# Fitting a minibinder to an acidic face of a DUF2004 protein

How does a small protein grip a surface crowded with negative charge? This site on a DUF2004 domain-containing protein from Clostridium is mostly helical, with aspartates and glutamates surrounding a few tyrosines and small nonpolar residues. Water already solvates carboxylates well, so a binder must compensate for any water it displaces while finding something to pack against.

Target sequence: MNKSGIIKFLNENELSDIQEIEYKEGLVLRFFYDFDDVELDGAKAYSNEESDYEEESAEWYSEFFLPYLNDTAIDNVTDIVDELNEEFGVETQFISYDIDSSNYSYNEFVAVFFEGDKKIDIDDVMDELGL

Starting minibinder, 68 residues: SALKLLFKYFRRLRKRNKELNEFFSRTSSDQIVELILKFRKEYDESGREVTEDDFEEYLKDYLKDLEQ

Folding the sequences together gives this model.
């Protein structure tokens, strides 16, 4: 498995602060998706259009704005990972953390990369690492 | 939602098209959002599903009209 190539690919696709987490098998990486101003303003526009709640109210954040951003990050990370998997001949599973209304400019991820004959479940990785 | 899909297409199109990227890097995010909302409204009125190709042509036409 080309670990340095995978990390370089993630950096080239604008994922940030990539850190390897030690694990018994595969490659486990923590990284962040950073939202740009268009994505943030788009999330506001979506939330204001779809919600009757006042902008920046608790319900506006929890029911519209933060879920929209989380979904946006997951969709984009999925696309990046799908391209990576084809290029490096690996499979990937990942999770995303919930986004906090006090700090929503990025979304945190943990992913495991493995070769197809070595099935690794991200839920097992998270449990074993205490994450 | 169709709106989230359009913002995803926008990000993708900028990465693969230098002219679009250079122009929109100089455009405020408020103006970009207004442009995307306008396209979505027009597309919703047509009743068809949005495609990346239709959105790309819309952005190219927008840039062409500004060059006049």
């Amino acid at each position: 498995m080309n670990k340095s190539g995978i990390i370089k690919f993630l950096n080239e696709n604008e994922l940030s602060d990539i850190q390897e987490i030690e694990y018994k098998e595969g490659l486990v990486l923590r990284f962040f998706y950073d939202f740009d101003d268009v994505e943030l303003d788009g999330a506001k526009a979506y939330s204001n259009e779809e919600s009757d709640y006042e902008e920046e109210s608790a319900e506006w954040y929890s029911e519209f704005f933060l879920p929209y951003l989380n979904d946006t990050a997951i969709d984009n990370v999925t696309d990046i990972v799908d391209e990576l998997n084809e290029e490096f001949g690996v499979e990937t599973q990942f999770i995303s953390y919930d986004i906090d209304s006090s700090n929503y400019s990025y979304n945190e991820f943990v992913a495991v990369f493995f070769e197809g004959d070595k099935k690794i479940d991200i839920d097992d990785v998270m449990d074993e690492l205490g994450l | 939602s169709a709106l989230k899909l359009l913002f995803k297409y926008f990000r993708r199109l900028r990465k693969r098209n230098k002219e679009l990227n250079e122009f929109f890097s100089r455009t405020s995010s408020d103006q970009i959002v207004e442009l995307i909302l306008k396209f979505r409204k027009e597309y919703d009125e047509s009743g068809r599903e949005v495609t990346e190709d239709d959105f790309e042509e819309y952005l190219k036409d927008y840039l062409k009209d500004l060059e006049q």

All structures and binding outcomes here come from computation rather than measurement. Each step makes one or more substitutions in the incumbent, the best design so far. Target residues are always identified as such; all others belong to the binder, which meets the site with helices 1 and 3.

## The two contact helices

Is the Ser29Lys variant predicted to bind the target more strongly?

Prediction: No, it appears to bind far more weakly. Ser29, on helix 3, nestles against target Asp37, Val38 and Asp41 and hydrogen-bonds to the last. Lysine loses the contact with target Asp41, suggesting that a short hydrogen-bonding group fits here better than a long cation. The starting design stays.

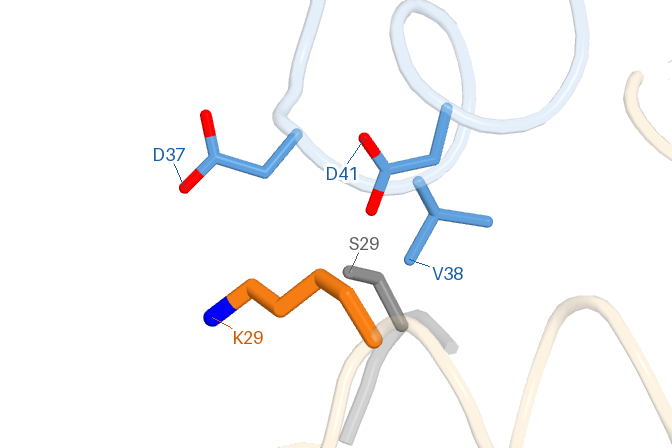
Ser29Lys, with the old side chain in gray, the new one in orange, and target Asp37, Val38 and Asp41 in blue. Each close-up shows one of several predicted models, with close polar atoms joined by dashes; a bond that most other predictions lack is treated as absent in the text.

Would you keep or drop the variant with Leu3Phe and Phe7Tyr?

Prediction: Either way; modelled binding hardly shifts. On helix 1, position 3 moves from target Tyr46 to Gly42. Tyr7 leaves that glycine and hydrogen-bonds to target Asp36, while Phe10 loses target Val38. Gains and losses may cancel, and neither substitution is carried forward.

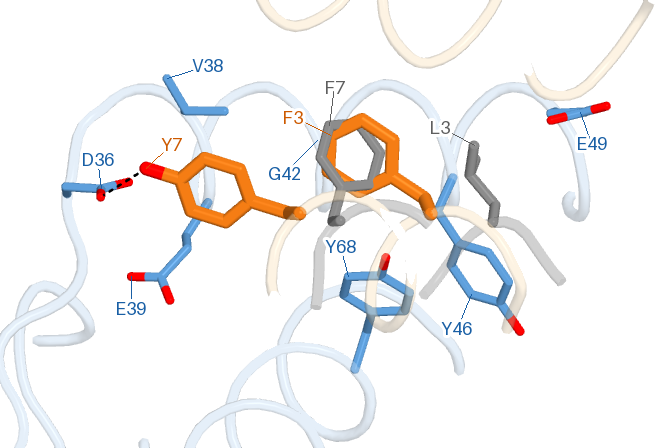
Leu3Phe and Phe7Tyr near target Asp36, Val38, Gly42 and Tyr46.

Is the binder expected to bind better with Ser29Asp and Ile32Leu?

Prediction: No, far worse. Leu32 touches target Val38 as isoleucine does, but Asp29 gives up the hydrogen bond to target Asp41 and sets a carboxylate beside target Asp37. Repulsion is a plausible cause, although the leucine may share the blame. Both are discarded.

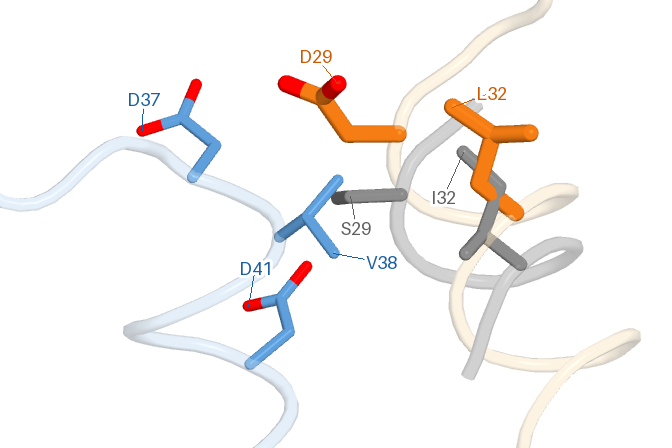
Ser29Asp and Ile32Leu beside target Asp37, Val38 and Asp41.

With Lys4Arg and Asp30Glu, does the modelled binder become less sticky toward the target?

Prediction: No, it becomes stickier. Arg4 preserves lysine's packing on target Tyr68 and its salt bridges to target Asp71 and Asp75, and also reaches target Thr72. Asp30 sits close to the like charge of target Asp41, which Glu30 only grazes. Added packing or eased repulsion could be responsible, and the pair enters the incumbent.

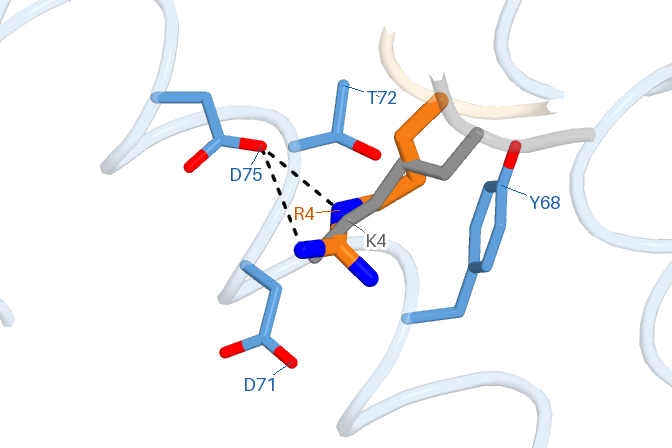
Lys4Arg with target Tyr68, Asp71, Thr72 and Asp75.

## Helix 4 and the helix 3 contact

Would the binder be expected to bind better or worse after Asp61Gln?

Prediction: Neither, it should be similar. Position 61, on helix 4, has no lasting contact with the target as either residue. Removing a negative charge away from the interface seems to matter little, and Asp61 stays.

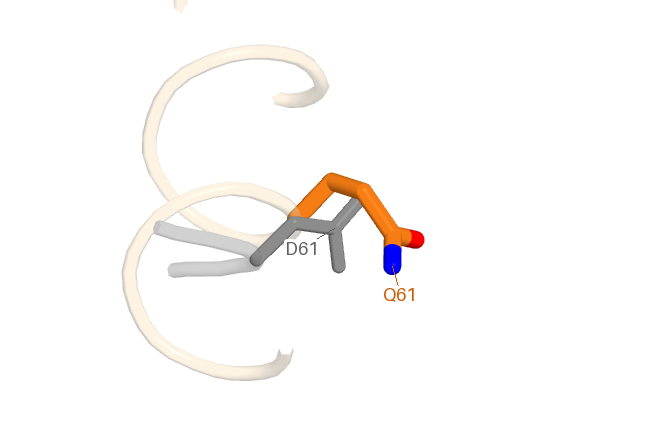
Asp61Gln, with no target residue near enough to draw.

Is Ser29Lys predicted to strengthen binding now that Arg4 and Glu30 are present?

Prediction: No, this variant appears to bind more weakly. Lysine still touches target Asp37 but loses target Val38 and the hydrogen bond to target Asp41. Serine is retained: both charged replacements have broken that bond, which hints that fit matters more here than charge.

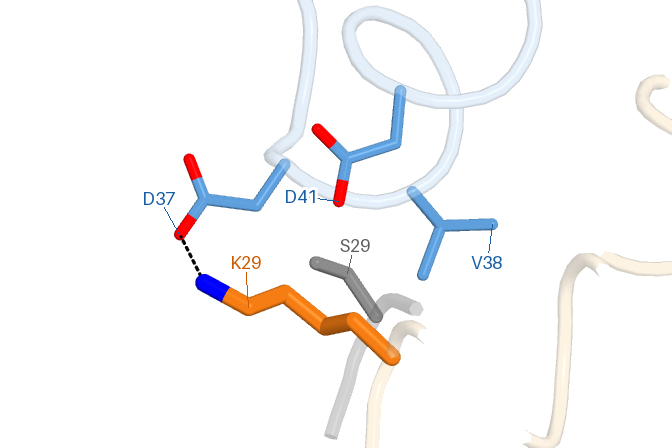
Ser29Lys next to target Asp37, Val38 and Asp41.

## Helix 1 around target Glu39

Would you keep or drop the variant with Arg11Thr and Lys15Pro?

Prediction: Drop it; computed binding suffers. Arg11 forms salt bridges with target Glu14 and Glu39 and hydrogen-bonds to target Tyr33 and the backbone of target Asp34, while Lys15 hydrogen-bonds to target Asn13. Neither replacement holds a steady contact. Threonine is probably too short, and proline, lacking a backbone NH, may also disturb helix 1.

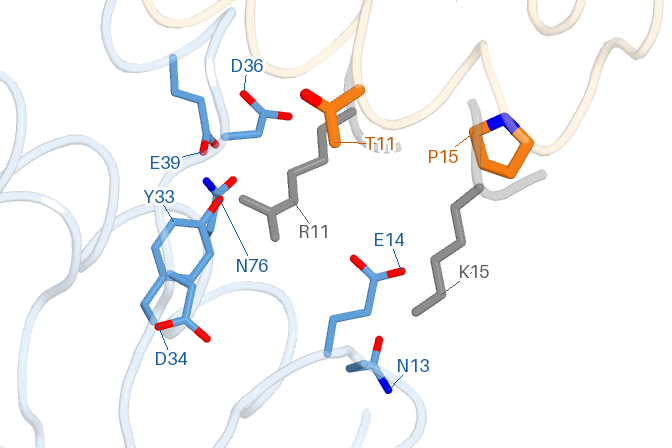
Arg11Thr and Lys15Pro with target Asn13, Glu14, Tyr33, Asp34 and Glu39.

Does the modelled binder bind better with Arg4Ile and Arg11Asp?

Prediction: No, worse. Ile4 rests on target Tyr46 and Tyr68 but cannot form salt bridges. Asp11 finds a hydrogen bond to target Asn76, yet faces the like charge of target Glu39. The whole binder also shifts on the target, making the cost hard to apportion. The incumbent stands.

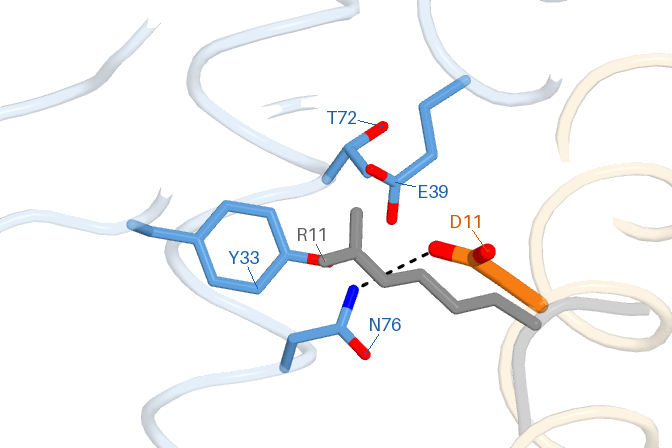
Arg11Asp, with the old binder laid onto the new pose, near target Tyr33, Glu39, Thr72 and Asn76.

With Phe7His and Arg40Gln, is the binder predicted to become less sticky?

Prediction: Yes, less sticky. Phe7 covers target Val38 and Gly42, where the absence of a glycine side chain leaves room for a ring. The smaller, more polar histidine touches target Val38 and Glu39 instead. On helix 3, Gln40 forfeits the salt bridge to target Glu49. Either loss could matter, and neither substitution is kept.

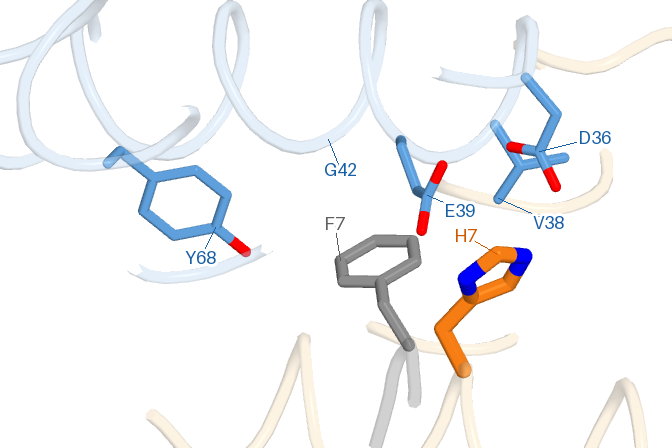
Phe7His beside target Val38, Glu39 and Gly42.

Would computed binding be better or worse after Arg11Lys?

Prediction: Better. Lysine keeps the hydrogen bond to target Tyr33 and the salt bridge to target Glu39, while letting go of target Glu14 and Asp34. This sparser set of contacts does not explain the gain. The substitution is made alone, however, so it earns the credit, and Lys11 joins the incumbent.

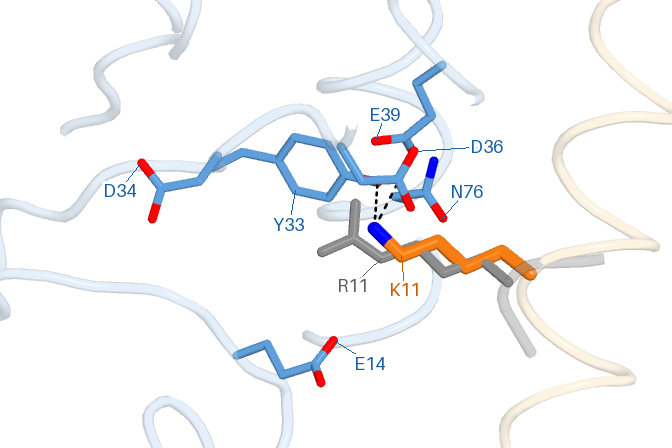
Arg11Lys with target Glu14, Tyr33, Asp34 and Glu39.

## The patch at target Tyr46 and Tyr68

Is the variant with Leu3Phe and Arg4Met predicted to bind more strongly?

Prediction: Yes, it appears to. Where Leu3 touches only target Tyr46, Phe3 spreads across target Ala45, Tyr46 and Tyr68. Met4 retains packing on target Tyr68, Asp71 and Thr72 without arginine's salt bridges, and Lys8 picks up target Asp75. Broader nonpolar contact may explain the result, and both substitutions go forward.

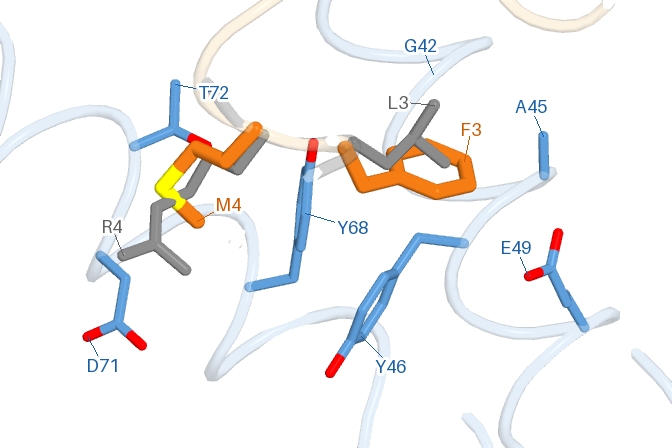
Leu3Phe and Arg4Met against target Ala45, Tyr46, Tyr68, Asp71 and Thr72.

Would you keep or drop the variant with Met4Arg and Glu34Gln?

Prediction: Either way; expected binding barely moves. Arg4 recovers its salt bridges to target Asp71 and Asp75 as Lys8 loses the latter, and position 34, on helix 3, has no steady partner before or after. The incumbent keeps Met4 and Glu34. Unless Gln34 masks a difference, methionine and arginine serve about equally, which points to Phe3 as the likelier source of the previous gain.

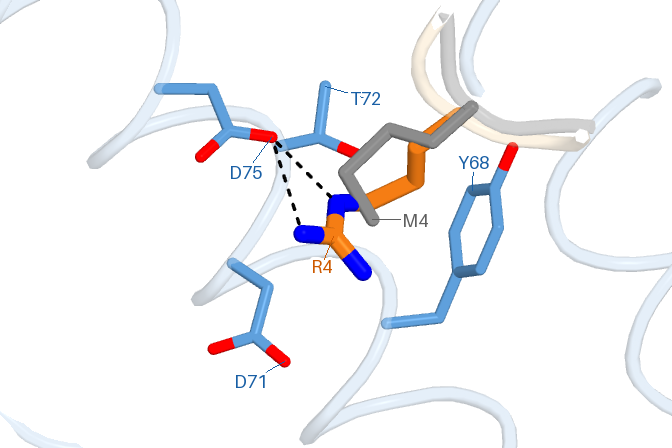
Met4Arg with target Tyr68, Asp71, Thr72 and Asp75.

## Along helix 1 and beyond the contact face

Is the binder expected to bind better with Phe10Tyr and Leu66Ala?

Prediction: No, about the same. Tyr10 stays on target Val38 and adds a hydrogen bond to target Asp36, while Arg14 gains salt bridges to target Glu14 and Asp36. Position 66, on helix 4, remains off the interface. The new polar contacts may only repay the cost of displacing water, and the pair is not adopted.

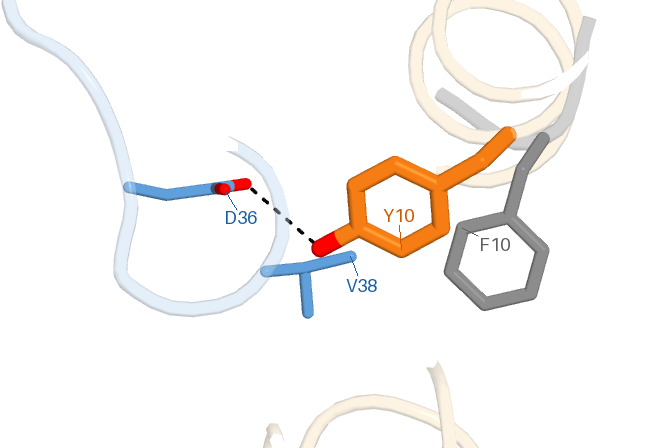
Phe10Tyr beside target Asp36 and Val38.

With Tyr9Ser and Leu66Ala, does the modelled binder become less sticky?

Prediction: No, about equally sticky. Neither position engages the target before or after, which probably explains why both can shrink. This says little about the stability of the binder's own fold, and the incumbent is unchanged.

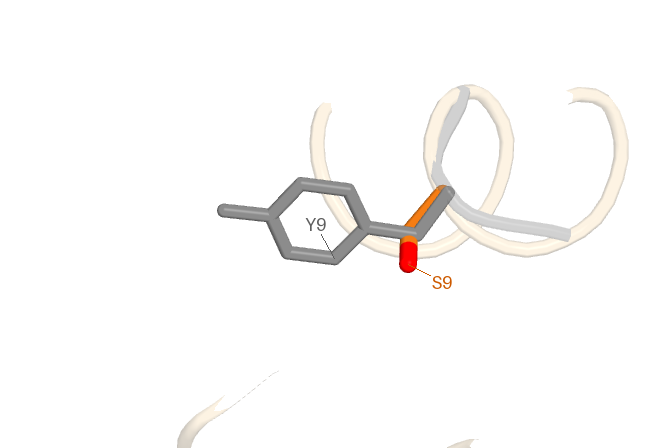
Tyr9Ser, with no target residue close enough to show.

Would the binder be predicted to bind better or worse after Phe3Tyr and Lys15Pro?

Prediction: Worse, apparently. Tyr3 hydrogen-bonds to the backbone of target Gly42 and Tyr46 but leaves target Ala45. Pro15 removes the salt bridge that Lys15 now makes with target Glu14. Proline features in an earlier setback too, so it is a reasonable suspect, though this step cannot clear the tyrosine. Both are dropped.

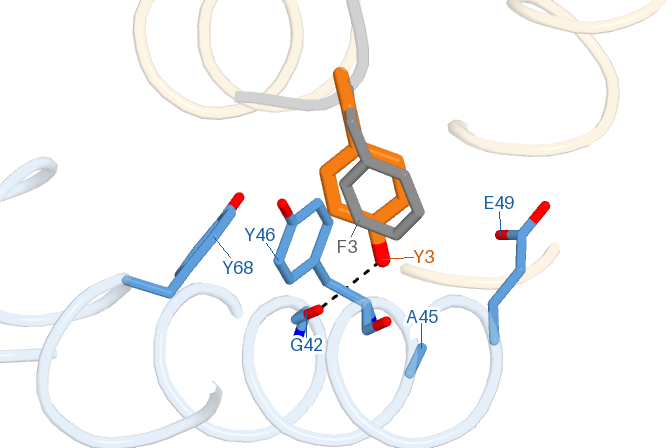
Phe3Tyr among target Gly42, Ala45, Tyr46 and Tyr68.

## Around target Val38 and Asp41

Is the variant with Phe7Ser and Lys11Asp predicted to bind more strongly?

Prediction: No, it appears to bind far more weakly. Ser7 abandons target Val38 and Gly42 and merely brushes target Tyr68. Asp11 trades lysine's hydrogen bond and salt bridge for like charges at target Asp36 and Glu39. Phe3 also slips off target Ala45 and Tyr46, and Phe10 off target Val38. Lost packing and repulsion probably compound each other, and the incumbent stays.

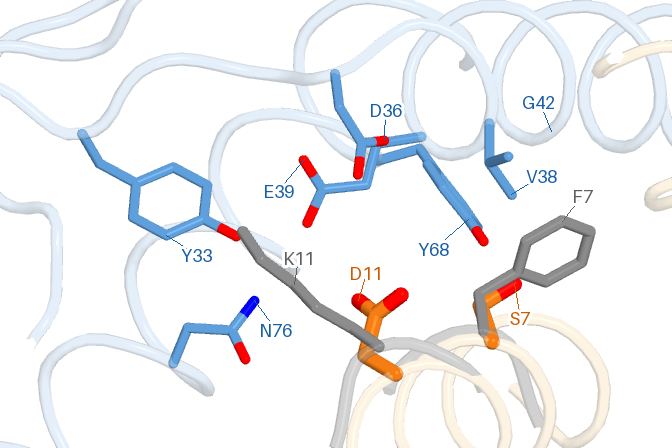
Phe7Ser and Lys11Asp with target Tyr33, Asp36, Val38, Glu39 and Gly42.

Would you keep or drop Phe10Tyr on its own?

Prediction: Either way; computed binding is much the same. The ring again holds target Val38, while both the new hydroxyl and Arg14 engage target Asp36. Even without Leu66Ala, the extra polar contacts bring no evident benefit, so Phe10 remains.

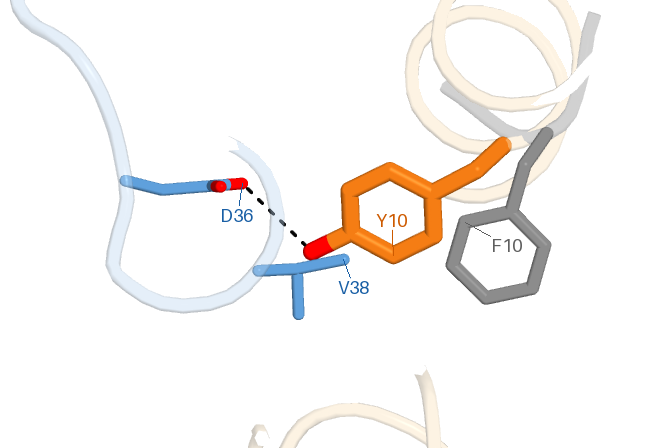
Phe10Tyr with target Asp36 and Val38.

Does the modelled binder bind better with Glu30Val?

Prediction: No, about the same. In the incumbent, Glu30 lies near the like charge of target Asp41, which the neutral valine scarcely reaches. Any repulsion is presumably mild, perhaps because glutamate can turn toward water. Glu30 is retained.

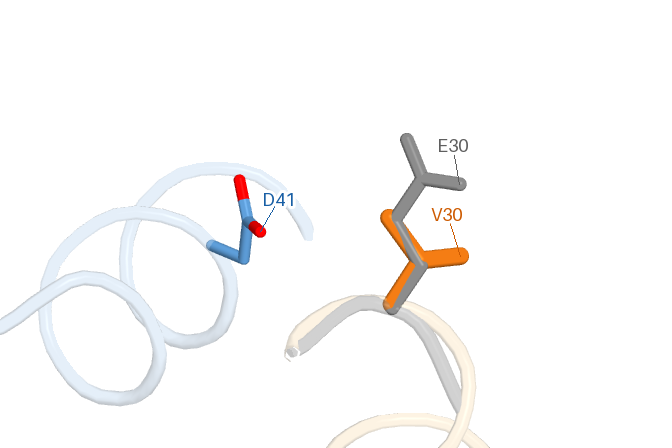
Glu30Val near target Asp41.

## What this target wants

The best design overall carries Leu3Phe, Lys4Met, Arg11Lys and Asp30Glu relative to the start. It is predicted to bind far better than the starting design, and its interface is modelled with confidence.

Final sequence: SAFMLLFKYFKRLRKRNKELNEFFSRTSSEQIVELILKFRKEYDESGREVTEDDFEEYLKDYLKDLEQ

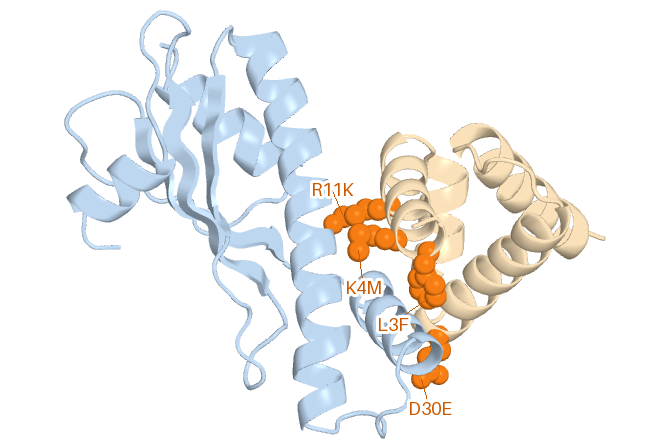
The final complex, with the target in pale blue, the binder in pale orange and the side chains that differ from the start as orange spheres.

The predictions favor a nonpolar stripe along helix 1: Phe3 on target Ala45, Tyr46 and Tyr68, Phe7 over target Val38 and Gly42, and phenylalanine or tyrosine at position 10 against target Val38. Position 4 suits a long side chain, methionine or arginine, lying along target Tyr68, Asp71 and Thr72. From helix 3, Ile32 and Val33 add packing on target Val38 and Asp41.

Around that stripe, they favor well-placed polar groups. Lysine is the preferred residue of those tried at position 11, facing target Tyr33 and Glu39, and the small Ser29 hydrogen-bonds to target Asp41. Lys8 pairs with target Asp75 and Asp79, Lys15 with target Glu14, and Arg40 with target Glu49, although no step isolates their worth.

The predictions disfavor lysine at position 29 and, on the evidence of paired substitutions, aspartate at 11 or 29, threonine at 11, smaller polar residues at 7 and proline at 15. Changes away from the interface make little predicted difference, and even on this acidic surface, an extra salt bridge or hydrogen bond does not by itself signal a better design.